# Nanobody substitutions against a cytochrome c5 family protein

A loop methionine, flanked by prolines and other methionines, marks the site that this nanobody (VHH) faces on a cytochrome c5 family protein from Spongiibacter. All structures and outcomes here are computed, with each effect resting on a model's rating of the interface and not on measurement.

Target: MKIWPIPVGVMLLWCAPFVGAETGKSGEEVYQAICQACHASGVGNAPVMGDPVAWSSRAEAGMEALYDHAINGLSDKGVMPPMGMCMQCSEEEVKAAVDYILEQSR

Starting nanobody: QVQLVESGGGLVQPRGSLRLSCAASGFTIPPVFMSWYRQAPGKEREMVSTILLAIGLANYSDSVKGRFTISRDNAKNTVYLHMNSLKPEDTAVYYCNALAPGLNPWGQGTQVTVSS

In silico complex, binder last:
């Protein structure tokens, strides 16, 4: 009869390294970092933040259309580059910037 | 007829440099932005850099930041991509794109090959 002592539970304490969630920028932070280059003054015929007429007419197509235009770009009634030139932003960060601009343009 | 013509691609050794050019012509209303994209074999096309032509504001993907520089010559309707410290992973077809009212044309592309 062969009995091997089985060590009681080496519990593999998998301590996941703490992953900082510091990369999510607010809509205002994204706006100030890059979007304001066009949307503060209307460079490139961009709709100006704070102009409720310009933004209400664009919002008539719906929020998903505005998000799509910001993410994928727009060339028909103005020019908007994909991601608003923010190549370091996530899509959610770009959507947050759209929300910020609309909030400021009511 | 609007047209974008890329040039300057070729074969280069690692840590080498290239300058790509994209000449824009035929636009009734000039482009507002011009961009470089690239597509490596088996990968989706990705944006590399873009520039707002009126003021020269530029941005870059993280994969090329610090190594590539976009510049413009508005008198010639031309943008350049200055590529330094090239790596084998920069091997791709590089495409020029312009963004103008009602128009978003693409060039035919220029091959950049960085030997490994």
């Amino acid at each position: 009869m062969k009995i091997w002592p089985i060590p009681v539970g080496v519990m593999l304490l998998w301590c996941a390294p703490f992953v900082g969630a510091e990369t999510g920028k607010s809509g205002e932070e994204v706006y100030q970092a890059i979007c304001q280059a066009c949307h503060a003054s209307g460079v490139g015929n961009a709709p100006v933040m704070g102009d409720p007429v310009a933004w209400s007419s664009r919002a008539e197509a719906g929020m998903e259309a505005l998000y799509d235009h910001a993410i994928n770009g727009l060339s028909d009634k103005g020019v908007m580059p994909p991601m608003g030139m923010c190549m370091q932003c996530s899509e959610e960060e770009v959507k947050a910037a759209v929300d910020y601009i609309l909030e400021q343009s009511r | 007829q609007v047209q974008l013509v890329e040039s300057g691609g070729g074969l280069v050794q690692p840590r080498g440099s290239l300058r790509l050019s994209c000449a824009a012509s035929g636009f009734t209303i000039p482009p507002v932005f011009m961009s470089w994209y690239r597509q490596a074999p088996g990968k989706e096309r990705e944006m590399v850099s873009t520039i707002l032509l009126a003021i020269g504001l530029a941005n870059y993907s993280d994969s090329v930041k610090g190594r590539f520089t976009i510049s413009r010559d508005n008198a010639k309707n031309t943008v350049y991509l200055h590529m330094n410290s090239l790596k084998p992973e920069d091997t791709a077809v590089y495409y020029c794109n312009a963004l103008a009212p009602g128009l978003n044309p693409w060039g035919q592309g220029t091959q950049v090959t960085v030997s490994s």

Numbering runs sequentially along each chain, without an antibody scheme. Substitutions are always in the nanobody, and each variant is compared with the parent sequence, the best design so far.

## Variant 1

Problem: N59 in CDR2 hydrogen-bonds to target Q88 and the backbone of target M85. What does N59Q do?

Solution: The modelled interface improves, and Q59 is carried forward. It trades those bonds for contact with target I34, M85 and M87, while nanobody M47 leaves target P82. The longer side chain probably fits this surface better while keeping a polar tip.

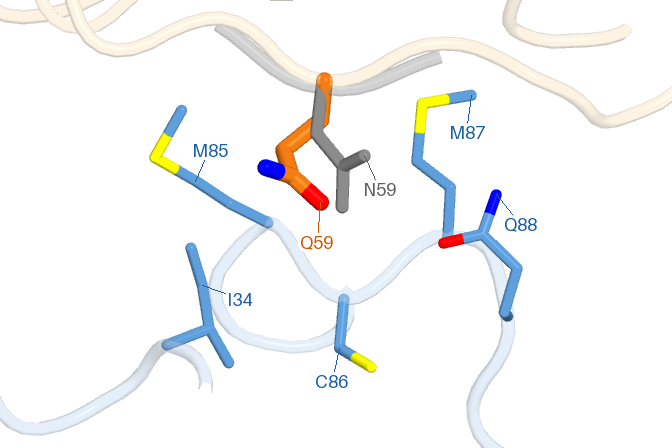
N59Q beside target I34, M85, M87 and Q88, with the old side chain gray, the new one orange and target residues blue. The close-ups each come from a single predicted structure, whose polar contacts are dashed; the text follows the consensus of the predictions, so the two can differ.

## Variant 2

Problem: Q59 lies against target I34, M85 and M87. How does Q59L fare?

Solution: It is predicted to be strongly deleterious, and the model cannot place the nanobody reliably. Despite the nonpolar neighbors, the position may need an amide.

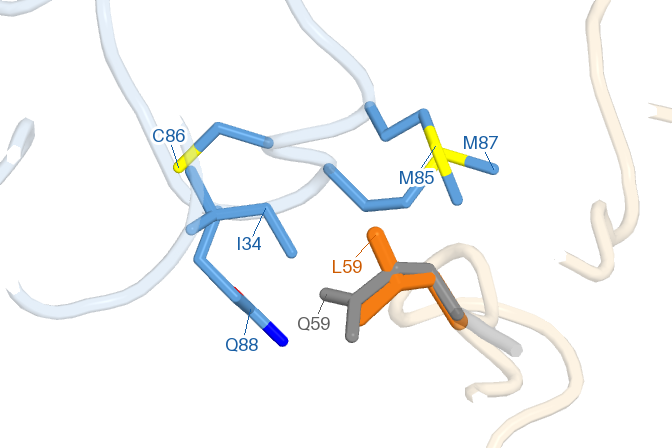
Q59L near target I34, M85 and M87.

## Variant 3

Problem: F33 in CDR1 touches target V79, P81 and M85; L57 in CDR2 touches target I34; L99 in CDR3 touches target S75, V79, M80 and P81. What follows from F33R+L57S+L99T?

Solution: The modelled interface deteriorates sharply, with no dependable arrangement. Polar replacements plausibly spoil the hydrophobic contact, though none can be blamed individually.

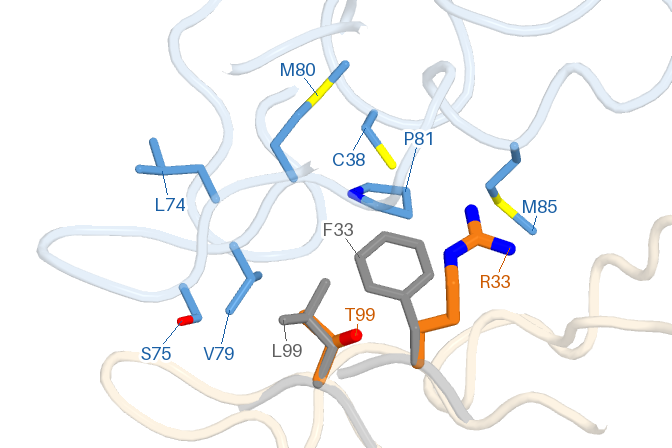
F33R and L99T, overlaid on the parent's pose, near target V79, P81 and M85.

## Variant 4

Problem: L52 in CDR2 meets target V43 and M85. Does L52I matter?

Solution: The substitution is predicted to be harmful. I52 keeps only M85, although nanobody V32 gains target G44 and F33 gains target C38. Branching nearer the backbone may fit poorly, but the contacts leave the cause unclear.

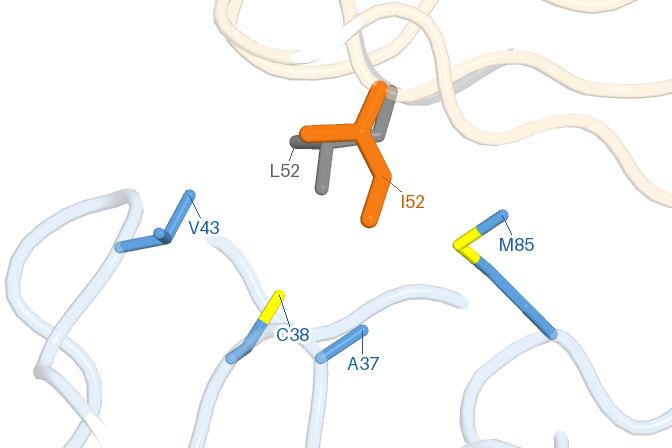
L52I near target C38, V43 and M85.

## Variant 5

Problem: T50 in CDR2 rests on target M85. What is expected of T50I?

Solution: T50I is predicted to be beneficial and joins the parent sequence. I50 contacts target P81 as well as M85. Nanobody M47 regains target P82 and L57 reaches M85, while L52 loses target V43. Exchanging a hydroxyl for hydrocarbon likely suits the proline and methionine surface.

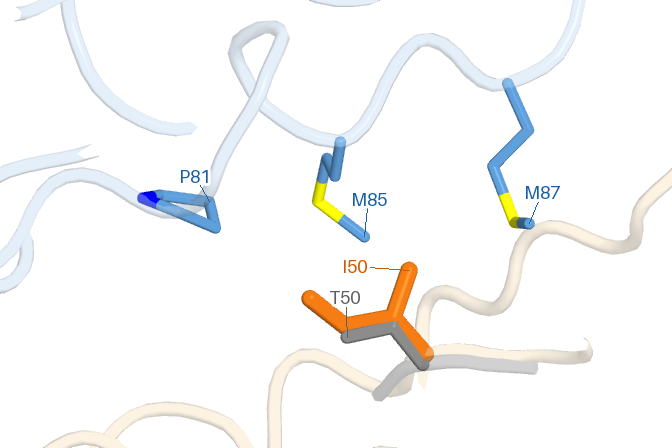
T50I near target P81, M85 and M87.

## Variant 6

Problem: V32 in CDR1 touches target G44 and V79, L52 touches target M85, and L57 touches target I34 and M85. How does V32T+L52F+L57Y compare?

Solution: The modelled interface deteriorates. T32 retains only V79, F52 shifts to target C38, V43 and G44, and Y57 meets target A37 and M85. Nanobody D62 gains target Q88, but I50 loses target P81 and L99 loses target M80. The rings may nudge the nanobody out of position, though no substitution is isolated.

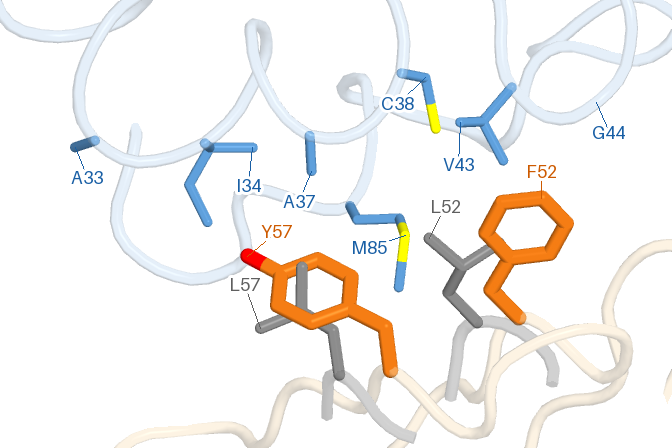
L52F and L57Y near target A37, C38, V43, G44 and M85.

## Variant 7

Problem: L99 spans target S75, V79, M80 and P81. What happens with L99V?

Solution: The change is predicted to be very harmful. V99 touches only V79, suggesting that it is too short to cover this loop.

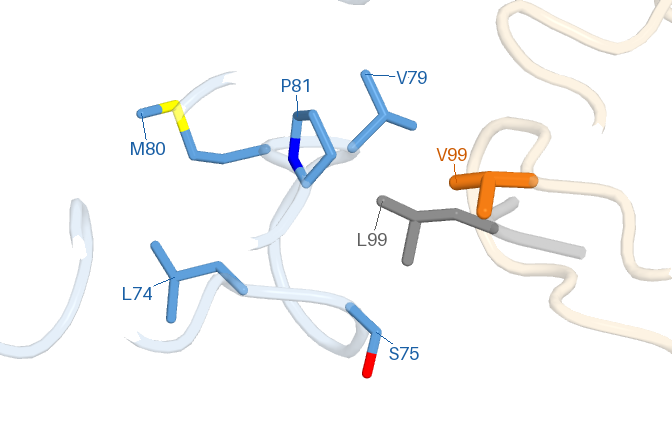
L99V near target S75, V79, M80 and P81.

## Variant 8

Problem: I50 contacts target P81 and M85, Q59 contacts target I34, M85 and M87, and G102 in CDR3 grazes target S75. What does I50T+Q59N+G102K do?

Solution: Together they are predicted to be deleterious. T50 touches M85 and M87, and N59 hydrogen-bonds to the M85 backbone. K102 bonds to the backbones of target S75 and D76. Nanobody L52 swaps M85 for target V43, and L57 loses I34. Undoing both earlier gains probably explains the decline, leaving lysine's own effect unknown.

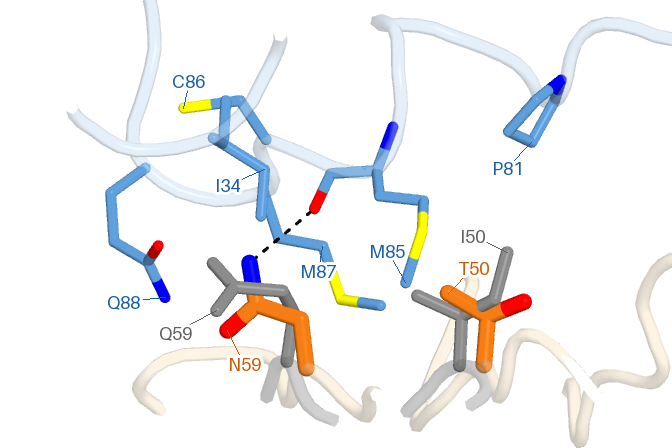
I50T and Q59N near target I34, P81, M85 and M87.

## Variant 9

Problem: I50 sits against target P81 and M85. What about I50Y?

Solution: The modelled interface deteriorates severely, and the docking becomes uncertain. Tyrosine's ring is probably too bulky for a space that accepts threonine or isoleucine.

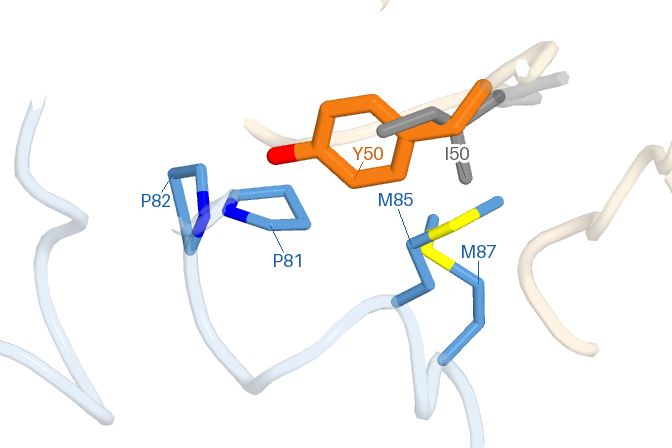
I50Y near target P81, P82, M85 and M87.

## Variant 10

Problem: I29 in CDR1 has no consistent target contact. What is the effect of I29Y?

Solution: It is predicted to be neutral, and the parent sequence stays. Y29 also makes no steady contact, which likely explains the indifference.

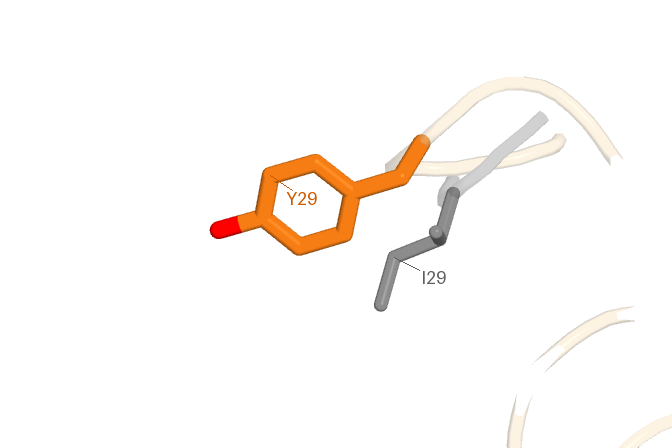
I29Y, with no target residue close enough to draw.

## Variant 11

Problem: Q59 contacts target I34, M85 and M87. How does Q59I perform?

Solution: Isoleucine is predicted to be highly deleterious, leaving no trustworthy placement. Like leucine, it is branched and lacks the amide, and either feature could be responsible.

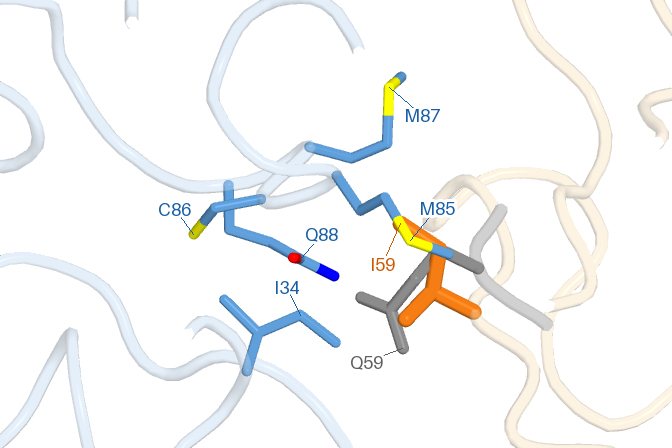
Q59I near target I34, M85 and M87.

## Variant 12

Problem: With Q59 against the same target residues, what does Q59W bring?

Solution: Again the modelled interface deteriorates greatly, and the complex is poorly defined. Hydrophobic replacements of different shapes all fare badly, pointing to a preference for a slim, polar side chain.

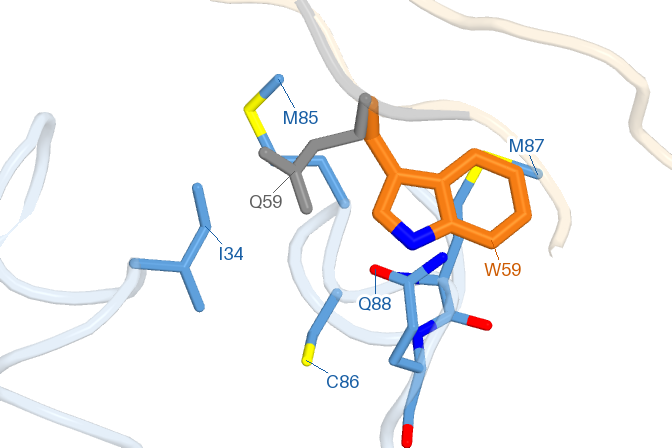
Q59W, overlaid on the parent's pose, near target I34, M85 and M87.

## Variant 13

Problem: V32 touches target G44 and V79, L52 touches target M85, and L99 covers target S75, V79, M80 and P81. What results from V32S+L52V+L99R?

Solution: This set is predicted to be harmful. S32 keeps only V79, and V52 keeps M85. R99 leaves its nonpolar partners, touching target P82 and hydrogen-bonding to target S75 and the N72 backbone. Those bonds may not repay the lost hydrophobic contact, but the substitutions cannot be separated.

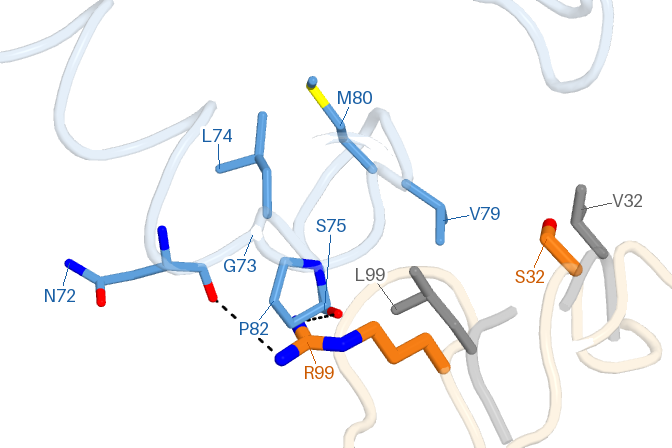
V32S and L99R near target N72, S75, V79 and P82.

## Variant 14

Problem: V32 meets target G44 and V79, while F33 and I50 both meet target P81 and M85. How does V32M+F33N+I50F fare?

Solution: The modelled interface deteriorates drastically, with no reliable orientation. Losing the ring at 33 or crowding position 50 could each contribute.

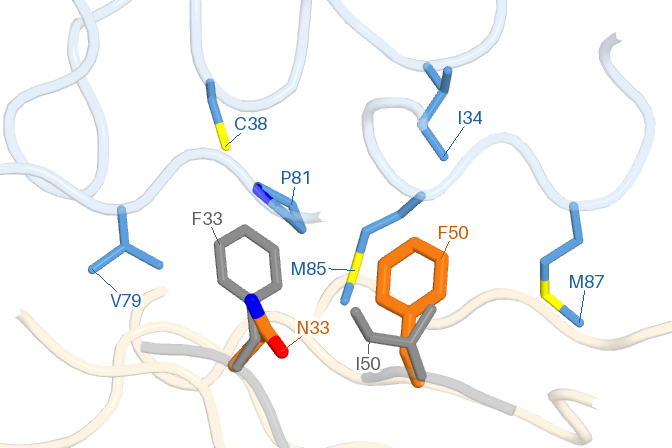
F33N and I50F near target V79, P81 and M85.

## Variant 15

Problem: In CDR3, A100 brushes target S75 and V79, P101 contacts V79, and G102 skims S75. What does A100L+P101I+G102R do?

Solution: The combination is predicted to be helpful and becomes the parent sequence. The backbones of nanobody L100, R102 and L103 hydrogen-bond with target S75, and R102 pairs backbone to backbone with target D76. I101 lies against target K77 and V79, R102 against D76 and K77, and L99 loses target M80. A reshaped CDR3 probably follows this polar loop more closely, though credit belongs to the whole set.

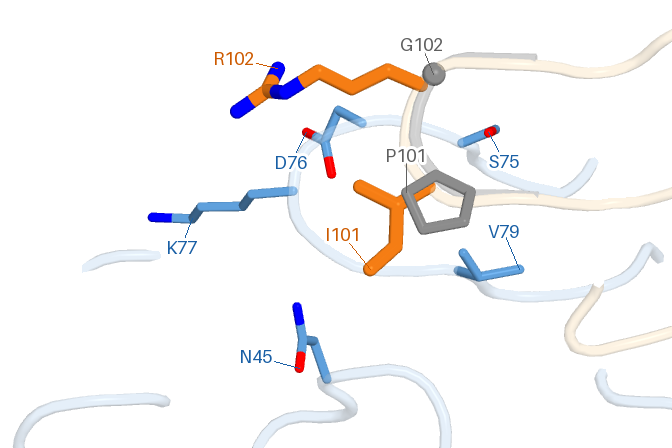
P101I and G102R near target S75, D76, K77 and V79.

## Variant 16

Problem: F33 contacts target V79, P81 and M85. What does F33N do alone?

Solution: It is predicted to be severely deleterious, and the model finds no convincing complex. A small amide presumably cannot replace a broad ring on this nonpolar patch.

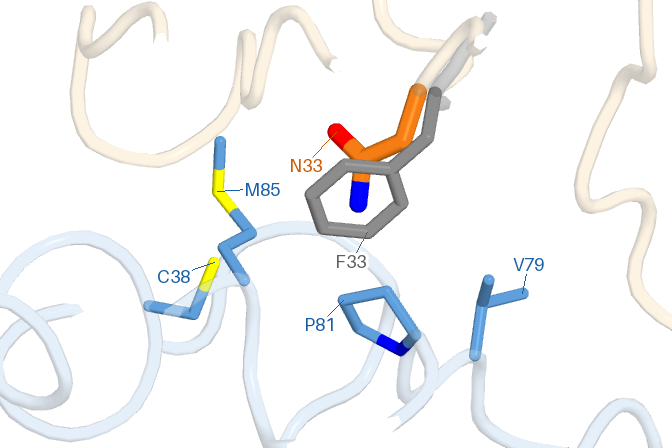
F33N, overlaid on the parent's pose, near target C38, V79, P81 and M85.

## Variant 17

Problem: L57 touches target I34 and M85, L99 touches target V79 and P81, and the L100 backbone bonds to target S75. What comes of L57T+L99F+L100I?

Solution: The modelled interface deteriorates steeply. F99 adds target P82 and nanobody F33 gains target C38, but T57 and I100 only graze the target. The backbone bonds from positions 100, 102 and 103 to the S75 side chain disappear. CDR3 may be displaced, though which substitution does this is unresolved.

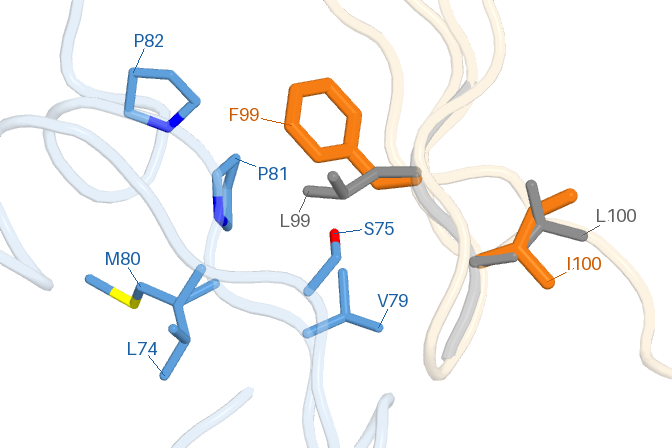
L99F and L100I near target S75, V79, P81 and P82.

## The resulting design

The best design is variant 15, carrying N59Q+T50I+A100L+P101I+G102R. Its modelled interface is far better than the starting one, although the prediction is only moderately confident.

Final nanobody: QVQLVESGGGLVQPRGSLRLSCAASGFTIPPVFMSWYRQAPGKEREMVSIILLAIGLAQYSDSVKGRFTISRDNAKNTVYLHMNSLKPEDTAVYYCNALLIRLNPWGQGTQVTVSS

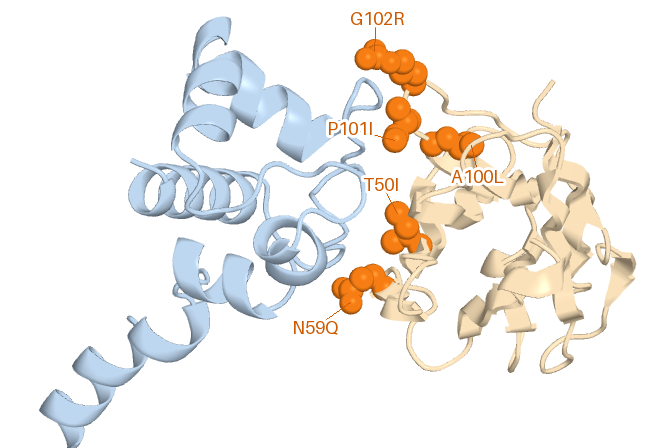
The final complex, with the target pale blue, the nanobody pale orange and the substituted side chains as orange spheres.

## What the target wants

The predictions favor hydrophobic cover over target V79, P81 and M85: phenylalanine at nanobody position 33, isoleucine at 50 and leucine at 99. Around target I34, M85 and M87, they favor glutamine at 59, with leucines retained at 52 and 57, the latter judged only in combinations. Along target S75, D76 and K77, they favor L100, I101 and R102 together, presenting the CDR3 backbone for hydrogen bonding.

They argue against asparagine at 33, tyrosine at 50, isoleucine at 52, hydrophobic replacements at 59 and shortening 99 to valine. Even on this largely nonpolar site, shape and reach appear to matter as much as hydrophobicity.